# Editing a minibinder against a sensor histidine kinase

The target is a sensor histidine kinase from Pseudoalteromonadaceae, and the sequence used here may be a single domain of it.

Target sequence: MSDFVQGYGKFAKLPEPKVQANDWGQIIAMLKSQWQFVDLSEPGQIVYADPVQLEQLLINLLKNAHESGSLAADVCIKLEQRQNESCISVMDKGKGISEAVMANALIPFYSTKPSGSGLGLALCREIADAHHGHIGLFNRDEGGLTVRVVLPFQ

The binding site combines helices and loops, with hydrophobic patches bordered by polar side chains. The binder is a helical protein of 76 residues.

Starting binder: NREDNIHKAKSYLTILAFMPSESVYEKLLEAAKKLSKEEVKEILEEKLEIFSKQLPGELYEYMKKVKKSIMDYFNQ

A model of the two together, with the target as the first chain:
Amino acid sequence: MSDFVQGYGKFAKLPEPKVQANDWGQIIAMLKSQWQFVDLSEPGQIVYADPVQLEQLLINLLKNAHESGSLAADVCIKLEQRQNESCISVMDKGKGISEAVMANALIPFYSTKPSGSGLGLALCREIADAHHGHIGLFNRDEGGLTVRVVLPFQ
Amino acid sequence: NREDNIHKAKSYLTILAFMPSESVYEKLLEAAKKLSKEEVKEILEEKLEIFSKQLPGELYEYMKKVKKSIMDYFNQ
């Protein structure tokens, strides 16, 4: 297990991000063409990230939320800005995750879902790490999961 | 520009190994079409050589098909 995980992560490394300013509203409009969710973000925001990697990050987070058992109408996304970082949260009202799953959810090929390859959240971690940020998973008090990605400003 | 397309091709190739999908494949191909045959071959061979030792068999076979499909475009 650990040798495979280390080996896979090593050669699966993404290229260094080409960070640029991304209009959040345009990203959301594109995502809404394929995904149902509520954007809770204040209007007029910019996210500094590699646009290819950012798009894939958001797609994987939304896919995870829709595969959680949540109603599609309960899937939410929120961008919050702090002094030196952007914080992106994707929230659902699905089944959440156990402590055992929490400890392993970011490991490649770990999945509790019949249709899952076990790589979606691992890719999200790799994208966050490439941007020198981080990813966290938090069970919601009202049921469901929040996946939060923090991306430093450039 | 050429540097942007090299970056896109490398990014999409890595993403595809994590998450096979037709839409990511098409984005990879579109970036590759804007590069020289030699550049595309180098990118694909570098990644697939590494993948041959460490990817699960099904994913590696898929990635070999991806390489063949992309190189077929250049050999027309």

The binder's first helix runs past target P15, K18, D50 and V52 toward a largely hydrophobic pocket lined by target Y8, A12, A122 and L123. Its second helix meets target E55, while its third helix and the following loop cover target F11. All structures and binding changes described here are computed predictions, not measurements.

## Variant 1: F18W

Binder F18, in the first helix, sits among target Y8, A12, L119, A122, L123 and E126. Replacing it with tryptophan is expected to enhance affinity, and the edit is carried forward.

W18 keeps most of these neighbours and hydrogen bonds to the target backbone at F11 and A12. Binder F51 and Q54 also gain contact with target A12, although binder L59 leaves target F109. The indole probably suits this pocket because it offers both a broad surface and a hydrogen bond donor.

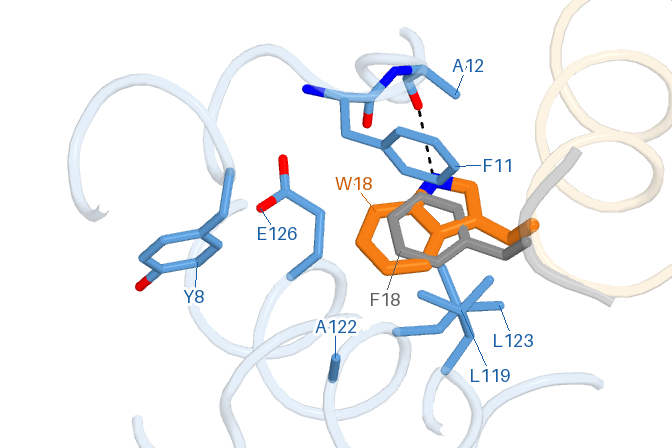
F18W near target Y8, F11, A12 and L123, with the old side chain gray, the new one orange and target residues blue. These views use one predicted model apiece and draw its polar contacts as dashes; the text counts only contacts that most of the models share.

## Variant 2: K10I and Y12R

In the first helix, binder K10, which grazes target P15, becomes isoleucine, and binder Y12, which rests on target V52, becomes arginine. The pair is expected to reduce affinity sharply relative to the best design so far.

No reliable bound arrangement emerges, so contacts cannot explain the loss. Arginine may be a poor partner for the nonpolar valine.

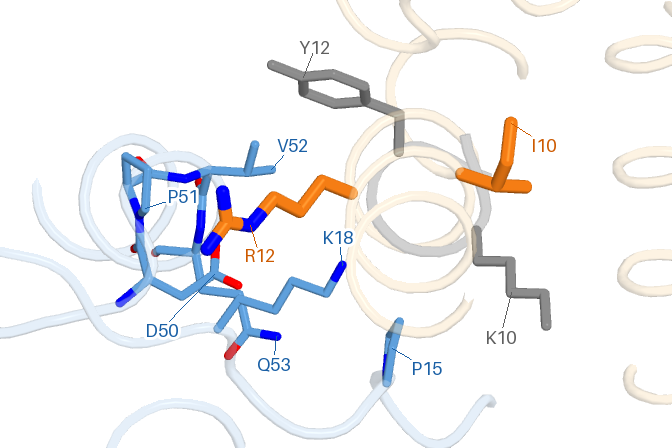
K10I and Y12R laid onto the earlier design's pose, near target P15, D50 and V52.

## Variant 3: T14W and W18I

Binder T14, lying against target A12 and L14, grows to tryptophan, while the pocket residue W18, a helical turn away, shrinks to isoleucine. A large reduction in affinity is expected.

The binder cannot be placed with confidence. Isoleucine lacks the indole's reach and donor, and tryptophan may crowd position 14, but either edit could be responsible.

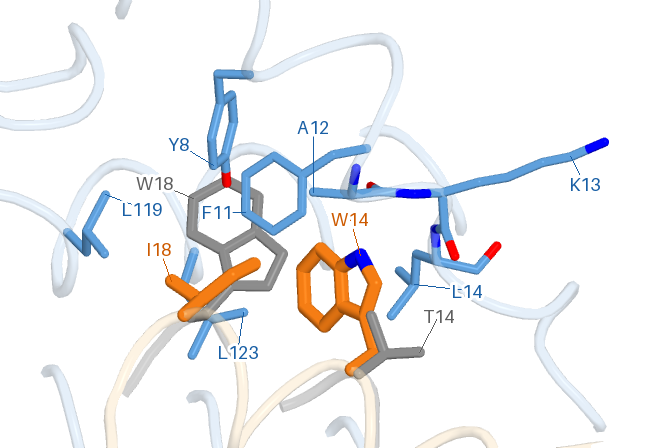
T14W and W18I with target Y8, A12, L14 and L123.

## Variant 4: I15M and M19Q

Binder I15, in the first helix, touches target Q56 and becomes methionine. Binder M19, in the following loop, contacts target N60, L119, G120 and L123 and becomes glutamine. Together they are expected to enhance affinity, and both join F18W in the best design so far.

M15 reaches target L14, Q53, Q56 and L123, and Q19 hydrogen bonds to the backbone of target G120. The backbone of binder A17 gains a hydrogen bond to target Y8, though W18 gives up some packing. Flexible methionine may fill the space better than branched isoleucine, while glutamine may satisfy an exposed backbone group. Their contributions cannot be separated.

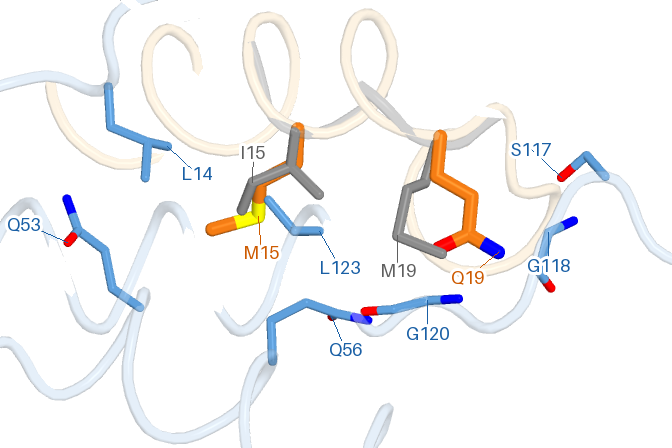
I15M and M19Q near target L14, Q56, G120 and L123, with the old binder laid onto the new pose.

## Variant 5: Y12F and P56I

Binder Y12, on target V52, loses its hydroxyl, and binder P56, a loop residue with no consistent target partner, becomes isoleucine. These edits are expected to reduce affinity greatly.

The resulting complex is too uncertain to interpret. Proline may be needed to shape the loop, or the hydroxyl may matter in a way the contacts do not show.

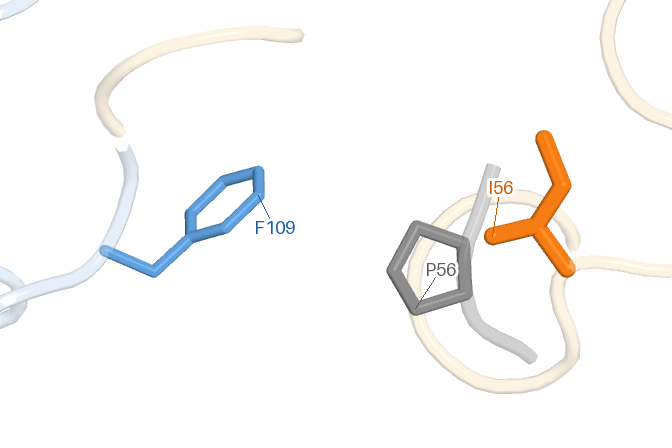
P56I laid onto the earlier design's pose, near target F109.

## Variant 6: T14I and Q54W

Isoleucine replaces binder T14, beside target A12 and L14, and tryptophan replaces binder Q54, which meets target F11 from the third helix. The expected result is much reduced affinity, so the variant is set aside.

I14 adds contact with target K13 and W54 stays on target F11, while binder K27 loses its hydrogen bond to target Q56. These modest shifts do not readily explain so large a drop.

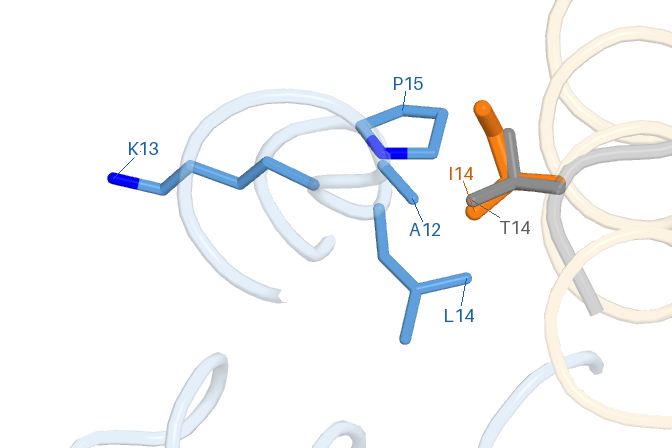
T14I beside target A12, K13, L14 and P15.

## Variant 7: H7D and Q19F

Binder H7, early in the first helix, lies against target P15 and K18 and hydrogen bonds to target D50. It becomes aspartate, while binder Q19, bonded to the backbone of target G120, becomes phenylalanine. This combination is expected to reduce affinity severely.

There is no dependable model of the complex. Aspartate plausibly repels target D50, and a phenyl ring cannot replace glutamine's hydrogen bond.

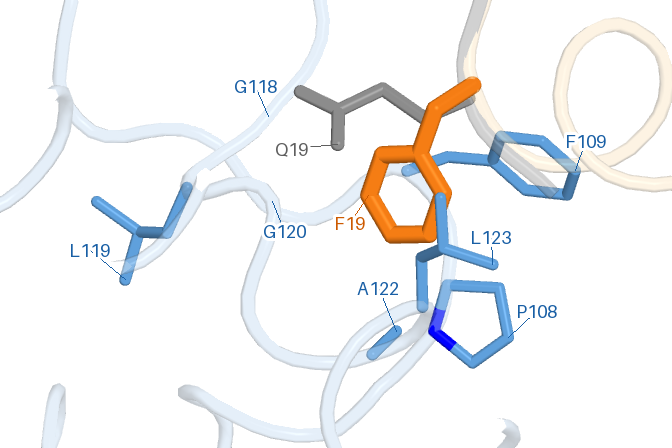
Q19F laid onto the earlier design's pose, near target F109, G120 and L123.

## Variant 8: K27G and L59T

Binder K27, in the second helix, hydrogen bonds to target Q56, and binder L59, in the fourth, touches target F109. Changing them to glycine and threonine is expected to reduce affinity.

G27 makes no lasting contact, T59 only brushes target Y8 and F109, and binder M15 loses target Q53. A new salt bridge from binder D4 to target K18 apparently fails to make up for the shorter side chains.

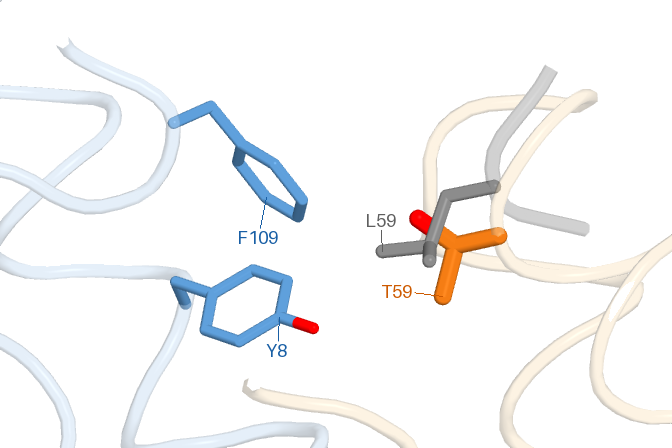
L59T with target Y8 and F109.

## Variant 9: T14I and L55S

Binder T14, against target A12 and L14, again becomes isoleucine, now with serine replacing binder L55, a loop residue on target Y8. Affinity is expected to be enhanced, and both edits are carried forward.

I14 spans target A12, K13 and L14. Binder F51, S55 and P56 settle against target F11, while binder L59 leaves target F109. Isoleucine offers more nonpolar surface, and serine may let the loop sit closer. Since variant 6 shares T14I, the contrast points to the partner edits, without showing what T14I does alone.

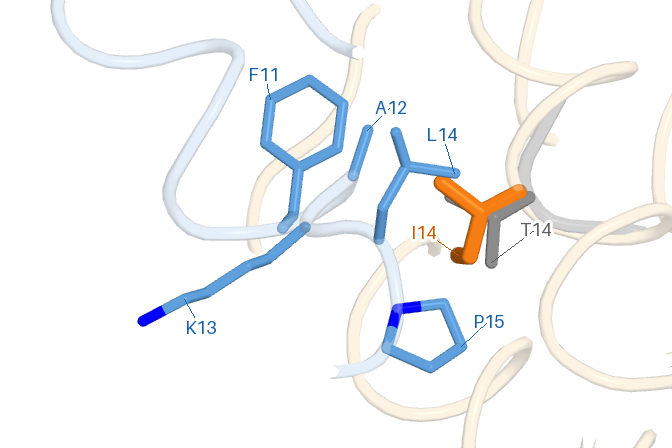
T14I with target F11, A12, K13 and L14.

## Variant 10: H7S and P56Y

Serine replaces binder H7, the partner of target P15, K18 and D50, and tyrosine replaces binder P56, now on target F11. Compared with the best design so far, this is expected to reduce affinity steeply.

The binder's placement is uncertain. Serine may be too short to reach target D50, and removing proline may loosen the loop.

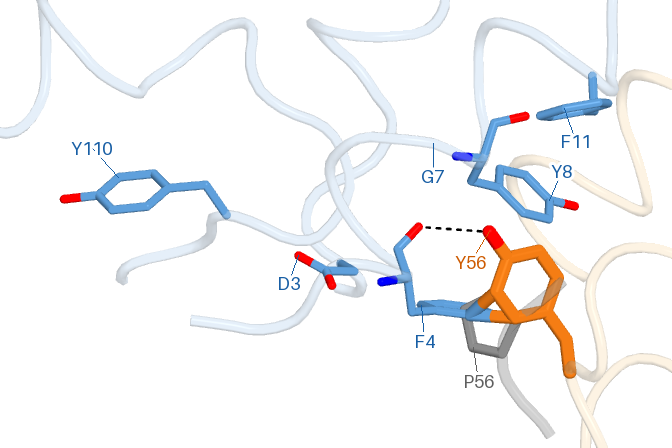
P56Y near target F4, Y8, F11 and Y110.

## Variant 11: V24P and K47P

Prolines replace binder V24, which contacts target Q56 from the second helix, and binder K47, which skims target F11 and K13 from the third. They are expected to reduce affinity substantially.

P24 hardly reaches target Q56, and P47 has no regular partner. Binder S11, M15 and Q19 lose some packing, although Q19 gains a hydrogen bond to target N60. Proline lacks a backbone NH, so distorted helices are a plausible cause.

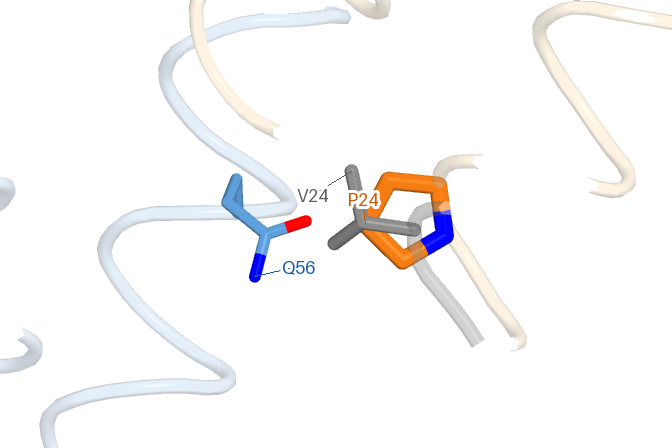
V24P beside target Q56.

## Variant 12: K10R and Y12M

Binder K10, at the edge of target P15, becomes arginine, and binder Y12, on target V52, becomes methionine. Greatly reduced affinity is expected.

Both new residues keep the same neighbours, but binder H7 and S11 lose target P15, and binder I14 loses target K13. The first helix may sit less snugly, though neither edit can be singled out.

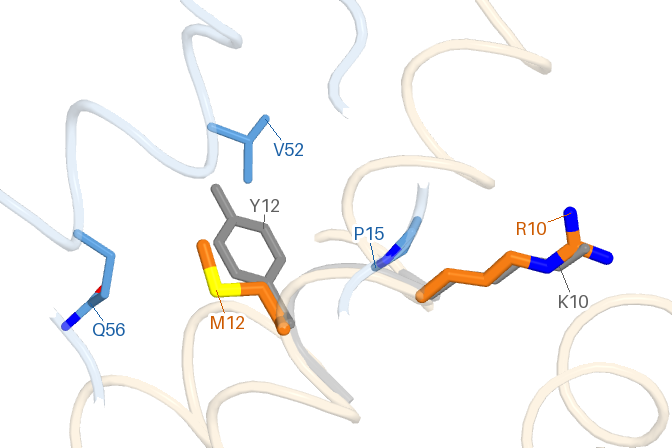
K10R and Y12M with target P15, V52 and Q56.

## Variant 13: K47W

Binder K47, in light contact with target F11 and K13, becomes tryptophan. This edit alone is expected to reduce affinity sharply.

W47 finds no stable hold on the target. Binder S55 and P56 lose target F11, and binder Q19 loses target G120, suggesting that the substitution disturbs how the binder sits beyond the edited position.

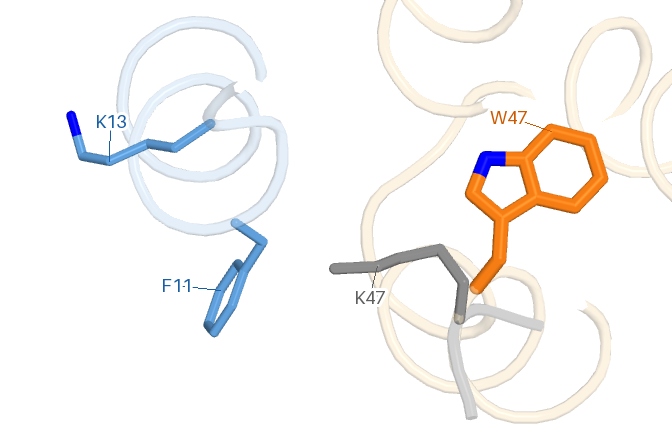
K47W near target F11 and K13.

## Variant 14: L16M and S55K

Binder L16, a first-helix residue without a persistent target contact, becomes methionine, and binder S55, on target F11, becomes lysine. The expected effect is a large reduction in affinity.

Neither new side chain engages the target, and binder Q19, V24 and F51 lose target G120, Q56 and A12, respectively. A long, charged residue may fit poorly at 55, or methionine may alter the binder's own packing.

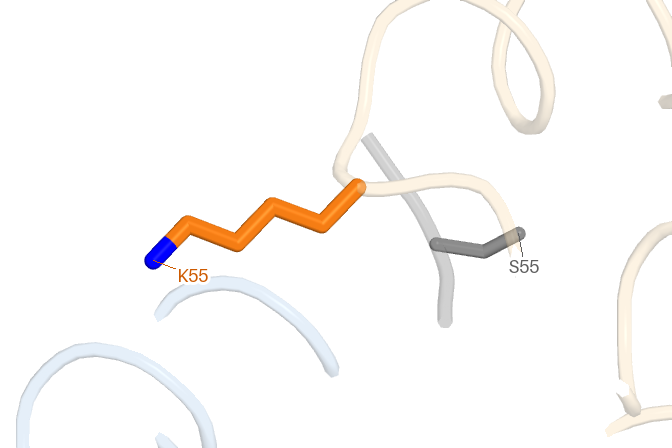
S55K with the old binder laid onto the new pose and no target residue close enough to draw.

## Variant 15: H7Y and L59R

Tyrosine replaces binder H7, beside target P15, K18 and D50, and arginine replaces binder L59, now among target Y8, F11 and Y110. The two are expected to reduce affinity strongly.

Y7 preserves histidine's contacts, including the hydrogen bond. R59 leaves the aromatic cluster and only grazes target S117 and L119, while binder Q19, V24 and P56 lose contacts. Charge at 59 is the likelier cause, although it is not tested alone.

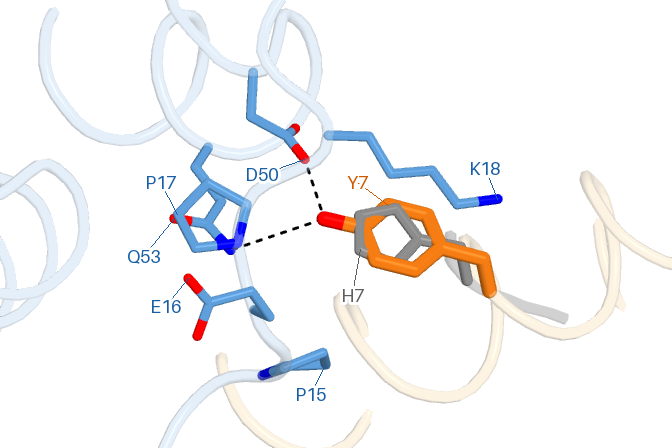
H7Y with target P15, K18 and D50.

## Variant 16: Q19T and S55Q

Two binder loop residues change: Q19, against target G120, to threonine, and S55, against target F11, to glutamine. This variant is expected to reduce affinity.

T19 makes only glancing contact with target G120 and L123, as does Q55 with target Y8. Binder V24 loses target Q56, and binder P56 loses target F11. Threonine may be too short for its site and glutamine too long for its own.

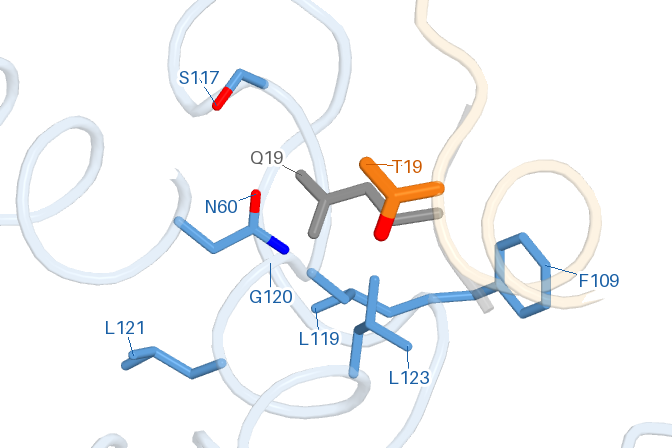
Q19T near target N60, G120 and L123.

## Variant 17: A17P

Binder A17, late in the first helix, hydrogen bonds through its backbone to target Y8. Proline here is expected to reduce affinity drastically.

No trustworthy binding geometry is found. Proline probably distorts the helical turn that presents binder W18 to its pocket.

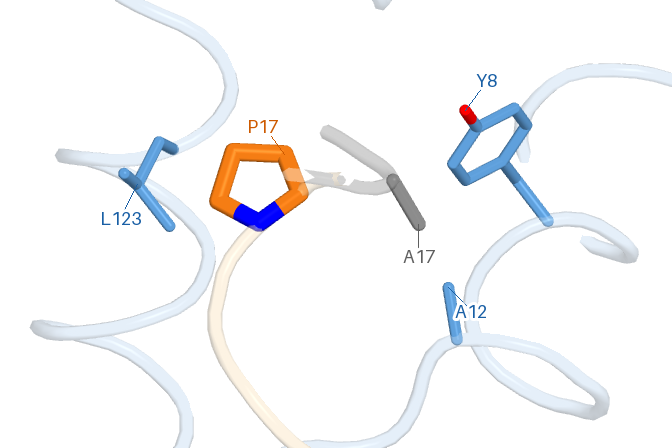
A17P laid onto the earlier design's pose, near target Y8, A12 and L123.

## Variant 18: H7Y and W18N

Binder H7, bonded to target D50, again becomes tyrosine. Asparagine replaces binder W18, which fills the pocket around target Y8, P108 and L123 and hydrogen bonds to the backbone of target A12. A major reduction in affinity is expected.

The bound position is unresolved. Because Y7 retains its contacts in variant 15, emptying the pocket seems the more likely cause.

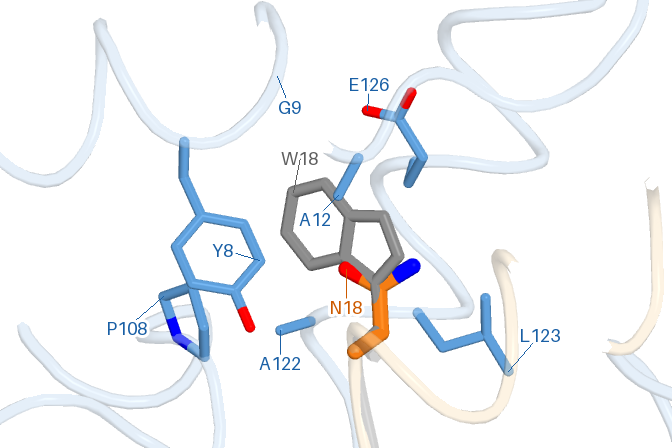
W18N laid onto the earlier design's pose, among target Y8, A12, P108 and L123.

## Variant 19: A17E

Glutamate replaces binder A17, whose backbone bonds to target Y8. The edit is expected to reduce affinity greatly.

The complex is not predicted reliably enough to read contacts. Glutamate generally suits helices, so its size or charge near the target's aromatic rings may be the problem. Together with A17P, this suggests a need for a small residue that also supports the helix.

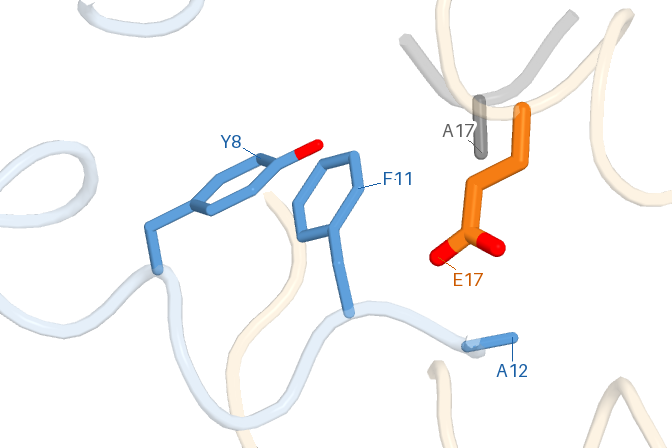
A17E near target Y8, F11 and A12.

## The design with T14I, I15M, F18W, M19Q and L55S

The best design overall is variant 9. Its accumulated edits are expected to enhance affinity greatly over the starting binder, and its interface is predicted with confidence.

Final binder: NREDNIHKAKSYLIMLAWQPSESVYEKLLEAAKKLSKEEVKEILEEKLEIFSKQSPGELYEYMKKVKKSIMDYFNQ

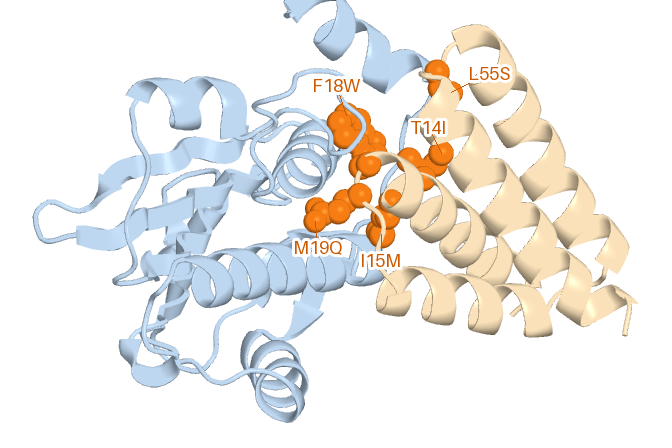
The final complex, with the target pale blue, the binder pale orange and side chains that differ from the start as orange spheres.

## What this target wants from a binder

The predictions favor an interface built on the binder's first helix. Tryptophan at 18 has the clearest support, as the only improvement made by a single edit: it fills a hydrophobic pocket and bonds to the target backbone. Around it, the favored design has nonpolar I14 and M15, small A17 and a glutamine at 19 that reaches target G120. Binder H7 supplies a hydrogen-bonding ring for target D50, and binder Y12 an aromatic face for target V52.

From the second helix, binder V24 meets target Q56, and positively charged K27 pairs with target E55. Binder I50, F51, Q54, S55, P56 and L59 surround target F11, where the predictions favor a small residue at 55, proline at 56 and a hydrophobic side chain at 59. Most of these preferences come from paired edits and remain tentative.

The predictions most directly disfavor proline or glutamate at binder position 17 and tryptophan at 47. Paired edits also argue against shrinking 18, replacing Y12, placing aspartate or serine at 7, adding positive charge at 55 or 59, and introducing proline into the supporting helices.